Our target is a protein from Betaproteobacteria annotated as an MFS transporter, and the sequence here may be just one domain of it. The site spans a glycine-rich loop, the helix that follows it and a neighboring strand, with other loops and helices around the rim.

Here is the target: MKAACALVLGLVFSSASFAQTYPSRPIRMVVPLSPGGFADVPTRMLLPRLSAALGKQVYVENKAGAGGTIGADAVAKSAPDGHTLLVTATPHVISAHLYRTLPYDSLKDFAPVAMFGSGPYALVVNPRRLPVASVRELIAAAKTSPGKIDYASSGNGSAQHLVSALFNAMAGIELNHVPYKGSGPAMQDLLGGQVPVSFAGIPNVISAVKAGKLRALAVSTPKRWSELPDVPTVAEAGIAGFEATLWLGLAAPAGTPAEIINRIYAETAMALQDPELQQSFRAAGVNATPMNPQEFGAFIRAEYEKWGKVVRDTGATVN

And here is the starting design, a 65-residue minibinder that meets it with two helices: MTEEERKEKERKELLELLEIMIKQLVDYIEEQQKKYGPISQFSIGGQEYVKASIDLIAYHYRQIP

Every structure and binding outcome I describe is computed, not measured. Mutations are always in the binder, and each candidate is compared with the running best, initially the starting design.

We begin with Leu56→Ser, whose predicted effect on binding is strongly unfavorable. Leu56, in the binder's second helix, rests against the target's Leu47 and Pro48. The serine variant cannot be placed reliably, but a small polar side chain would presumably leave that nonpolar patch uncovered.

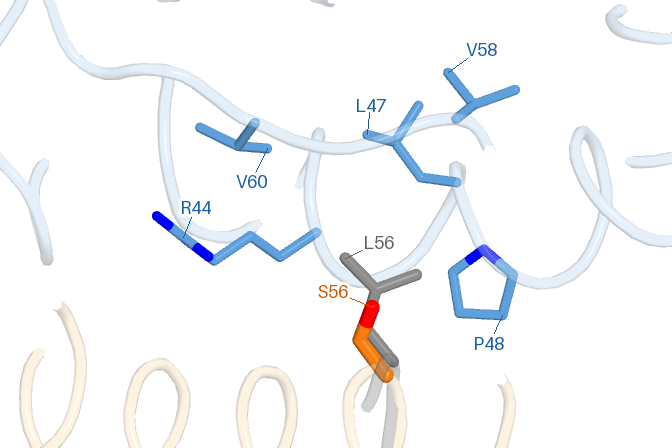
Leu56→Ser near target Arg44, Leu47 and Pro48, with the old side chain gray, the new one orange and target residues blue. Only one of the repeated predictions is pictured each time, with dashes for its possible hydrogen bonds; a bond that most other predictions lack is treated as absent in the text.

Carrying Tyr59→Arg, the binder is predicted to bind less well than the running best. Its Tyr59, also in the second helix, lies across target Pro48, Ser51 and Ala52 and hydrogen-bonds to the Ala52 backbone. No dependable arrangement emerges with arginine; I suspect a flexible, charged chain is a poor substitute for that flat ring.

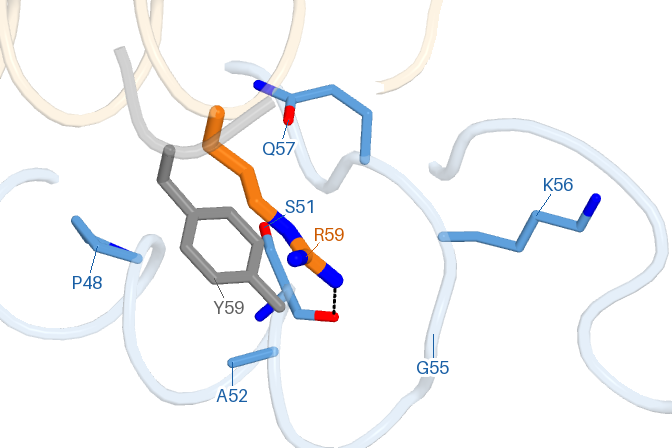
Tyr59→Arg beside target Pro48, Ser51 and Ala52.

All told, the Tyr49→Ala variant is expected to bind far more weakly. From the second helix, Tyr49 reaches the target's loop at Pro35 and Gly36 and its helix at Asp40 and Arg44. Where the variant sits is uncertain, but a methyl group could hardly span that surface.

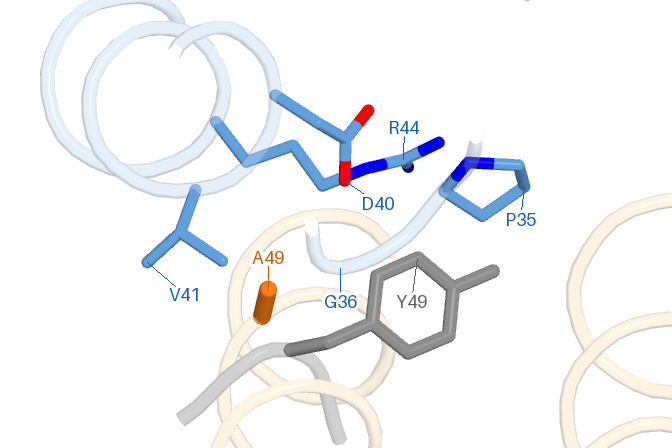
Tyr49→Ala laid onto the earlier design's pose, with target Pro35, Gly36, Asp40 and Arg44.

Put simply, Glu10→Phe makes the modelled binder stick less tightly. Glu10, in the first helix, forms a salt bridge with target Lys56. Phenylalanine has no charge to offer the lysine, which may explain the loss, though there is no trustworthy complex to check against.

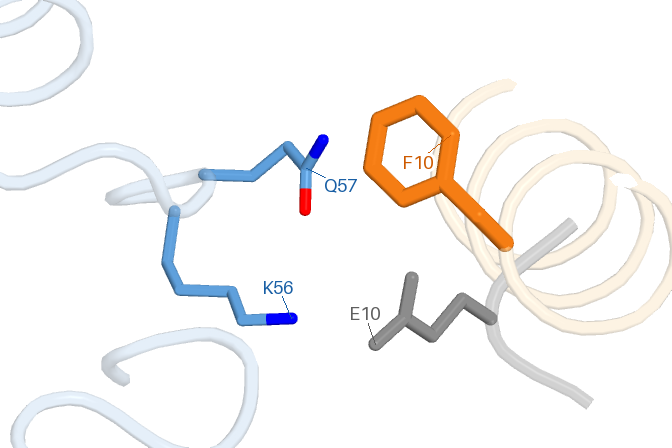
Glu10→Phe beside target Lys56 and Gln57.

Here's my read on Tyr28→Arg: a large predicted loss in affinity. This first-helix tyrosine leans on target Pro35, and aromatic rings generally pair well with proline. Arginine probably gives up that fit, although its own contacts remain unresolved.

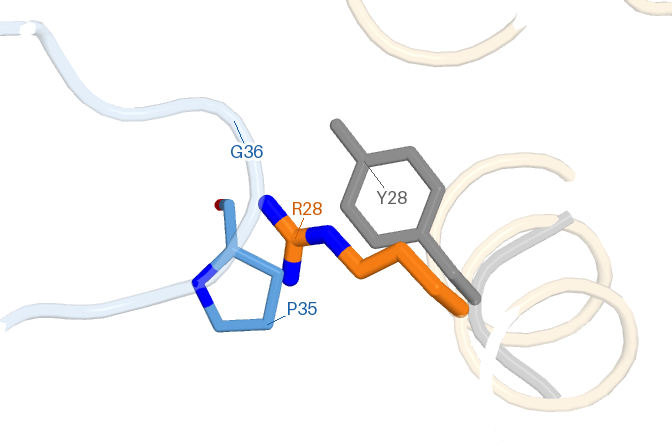
Tyr28→Arg laid onto the earlier design's pose, with target Pro35 and Gly36.

Once Glu48→Leu is made, the binder is predicted to grip far more tightly than the running best. The glutamate, in the second helix, only grazes target Val41, whereas leucine settles against target Met45, Ala283 and Ala284. Those nonpolar side chains likely welcome a hydrocarbon much more than a charge. Binder Tyr28 also picks up target Gly36, and binder Tyr49 picks up target Val41. We carry Leu48 forward.

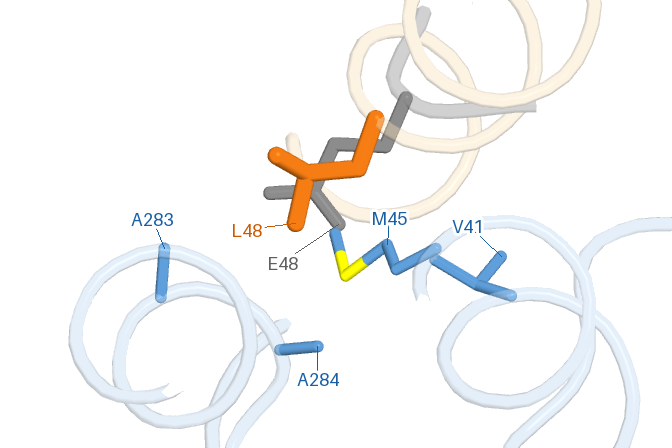
Glu48→Leu among target Val41, Met45, Ala283 and Ala284.

For Tyr28→Phe, the computed effect on binding is essentially nil. Either ring covers target Pro35 and Gly36. Taken with the arginine result, that suggests the ring matters here and the hydroxyl is dispensable. The running best stays as it is.

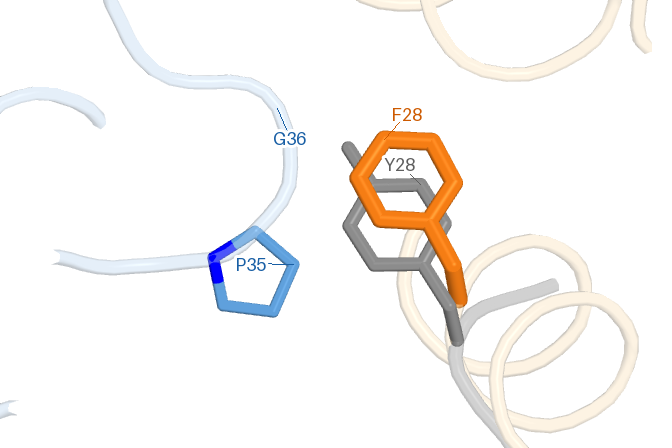
Tyr28→Phe against target Pro35 and Gly36.

With Leu17→Asp, predicted binding is impaired relative to the running best. Leu17, in the first helix, touches the target's Pro26 and Tyr59; aspartate keeps only the tyrosine. Binder Tyr28 also loses its hold on the target loop, and gains elsewhere, including a salt bridge from binder Glu10 to target Lys56, apparently don't compensate. A charge is probably unwelcome against these rings.

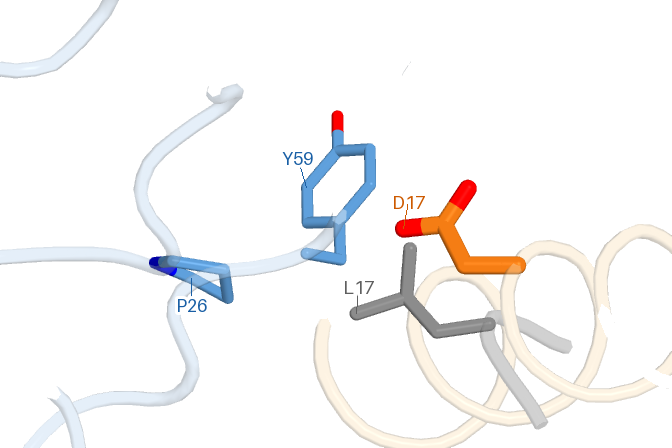
Leu17→Asp beside target Pro26 and Tyr59.

Overall, the Leu56→Pro variant is computed to bind much more weakly. The leucine's contact with target Leu47 and Pro48 gives way to a complex too uncertain to interpret. Proline is short and lacks the backbone hydrogen-bond donor a helix needs, so it may both uncover the patch and distort the second helix.

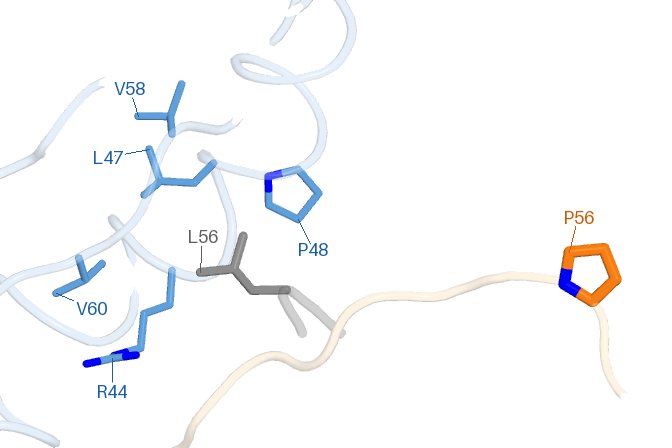
Leu56→Pro laid onto the earlier design's pose, with target Arg44, Leu47 and Pro48.

In plain terms, Tyr28→Phe and Gly45→Gln together are predicted to make the binder stick more tightly. Phe28 preserves the ring's contacts. Gly45, in the second helix, scarcely reaches the target, while glutamine hydrogen-bonds to the backbone of target Gly36 and Gly37 and lies against Val41 and Pro203. Binder Ser53 gains a hydrogen bond to target Arg44, though binder Ile44 leaves target Pro203. Since Tyr28→Phe alone makes no real difference, glutamine's reach probably supplies the gain. Both mutations go forward.

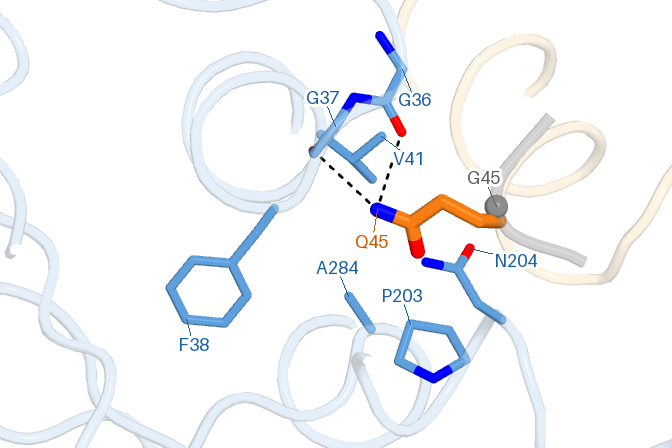
Gly45→Gln with target Gly36, Gly37, Val41 and Pro203.

My read on Gln45→Ser with Tyr49→Arg is a steep drop in predicted affinity. Serine retains only the hydrogen bond to target Gly36. Arginine forms a salt bridge with target Asp40, but gives up Pro35 and Val41 and brings its positive charge close to the target's Arg44. Lost packing and repulsion could both contribute, and I can't divide the blame between the mutations.

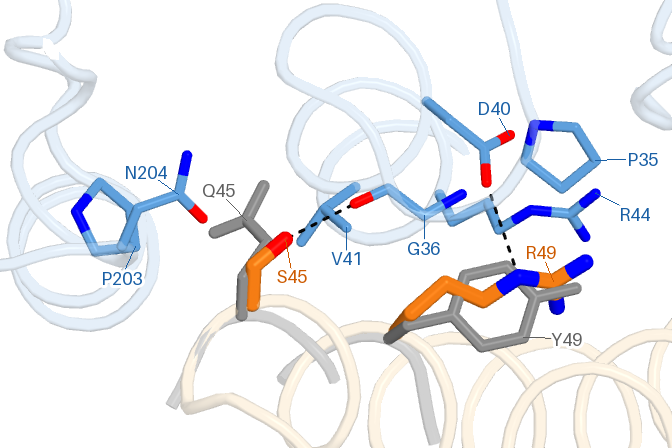
Gln45→Ser and Tyr49→Arg near target Gly36, Asp40, Val41 and Arg44.

After Leu17→Val, the binder is expected to hold on more tightly than the running best. Valine keeps the target's Pro26 and Tyr59 and adds Gln57. Nearby, binder Glu13 gains target Pro26 and a salt bridge to Lys56, and binder Ile20 meets target Tyr59. Perhaps the shorter nonpolar side chain lets the first helix seat better, even though hydrogen bonds to target Gly36, Arg44 and Ala52 disappear. Val17 joins the running best.

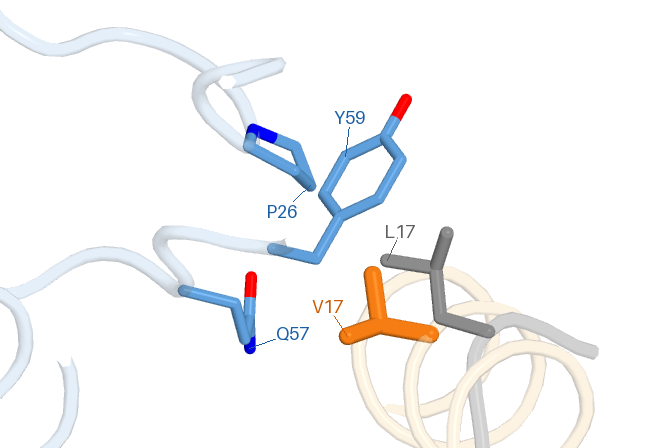
Leu17→Val among target Pro26, Gln57 and Tyr59.

For Gln24→Trp, the modelled effect on binding is sharply unfavorable. Gln24, in the first helix, hydrogen-bonds to target Arg44 and the backbone of Val60. Tryptophan trades those bonds for contact with target Pro35 and Asn62, while binder Glu13 and Val17 come away from target Pro26 and the Glu13 salt bridge breaks. The bulky ring seems to sacrifice a polar fit and disturb the helix's seating.

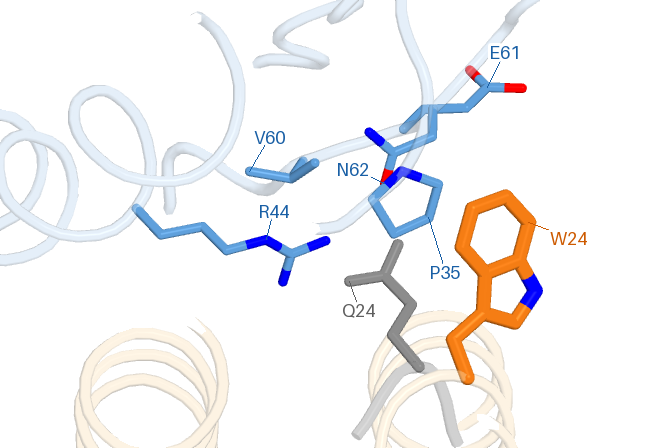
Gln24→Trp with target Pro35, Arg44, Val60 and Asn62.

Carrying Leu14→Phe and Ile20→Trp, the next candidate falls below the running best in predicted binding. Both first-helix positions keep their partners: Phe14 adds a backbone hydrogen bond with target Gln57, and Trp20 extends from target Tyr59 to Val60 and Glu61. Yet binder Glu10 and Glu13 lose their salt bridges to target Lys56. That may outweigh the added contact, though neither mutation is tested alone.

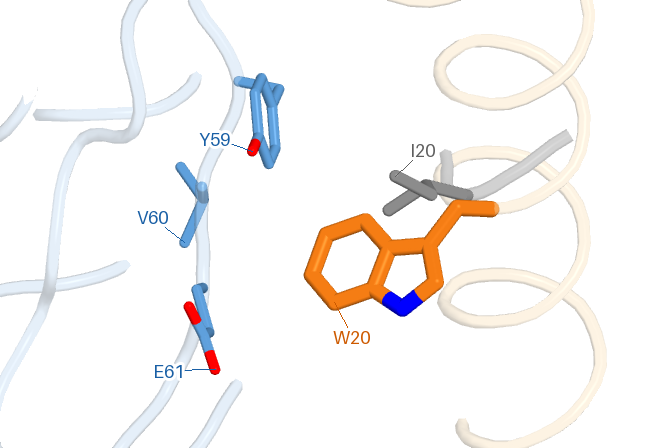
Ile20→Trp along target Tyr59, Val60 and Glu61.

On balance, the Leu14→Ile variant is predicted to bind much as before. Isoleucine touches target Gln57 just as leucine does. Binder Glu10 loses its salt bridge to target Lys56 without evident cost, perhaps because binder Glu13 still pairs with that lysine. We keep Leu14.

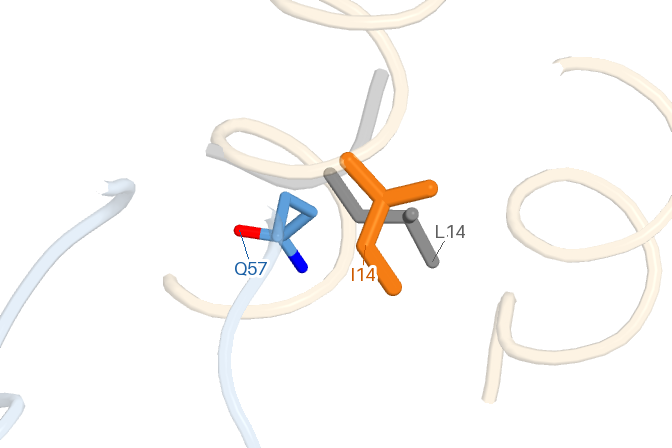
Leu14→Ile beside target Gln57.

Simply put, Glu13→Met makes the modelled binder stick less well. Methionine maintains this first-helix position's contact with target Pro26 but cannot form the salt bridge to Lys56, and binder Ile20 slips off target Tyr59. New hydrogen bonds from the second helix don't rescue it, which suggests the negative charge is useful.

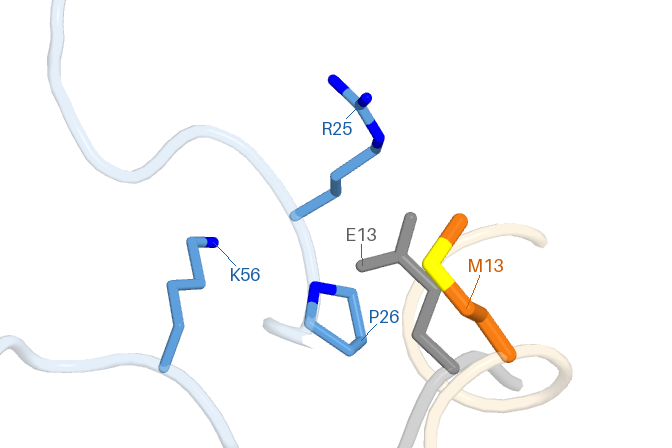
Glu13→Met near target Arg25, Pro26 and Lys56.

Once Leu56→Gln is made, the binder is predicted to grip about as tightly as the running best. Glutamine loses target Leu47 but keeps Pro48, and it both lies against and hydrogen-bonds to target Arg44. Unlike serine and proline, tried in earlier backgrounds, it is long and comfortable in a helix, which may be why it is tolerated. Leu56 stays.

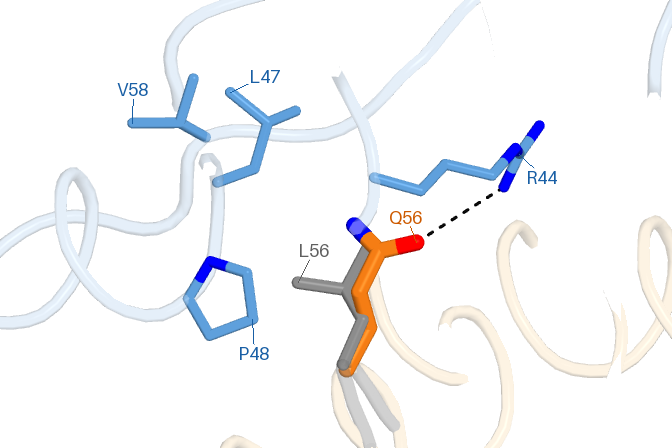
Leu56→Gln with target Arg44, Leu47 and Pro48.

The best design overall combines Leu17→Val, Tyr28→Phe, Gly45→Gln and Glu48→Leu. It has a confidently modelled interface and is predicted to bind far better than the start.

Here is its sequence: MTEEERKEKERKELLEVLEIMIKQLVDFIEEQQKKYGPISQFSIQGQLYVKASIDLIAYHYRQIP

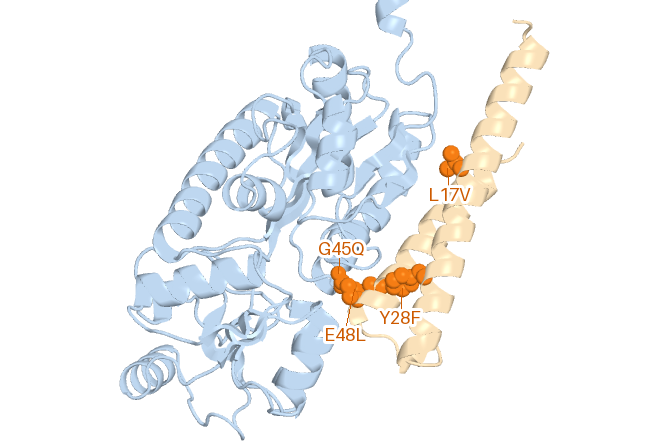
The whole final complex, with the target pale blue, the binder pale orange and side chains that differ from the start as orange spheres.

So what does this target want? On the binder's second helix, the predictions favor leucine at 48 for the nonpolar patch of target Met45, Ala283 and Ala284, and probably glutamine at 45 to reach target Val41 and Pro203. They favor tyrosines at binder positions 49 and 59, lying along the target's loop and helix, and a helix-friendly side chain with some reach, leucine or glutamine, at 56.

On the first helix, they favor an aromatic ring at 28 against target Pro35, a compact nonpolar residue at 17, a hydrogen-bonding glutamine at 24, and glutamates at 10 and 13 facing target Lys56. Binder position 14 accepts leucine or isoleucine.

The predictions argue against arginine in place of the binder's interface rings, alanine at 49, aspartate at 17, and serine or proline at 56. They also discourage large aromatics at 24, or at 14 and 20 together, where new packing comes at the expense of existing polar contacts.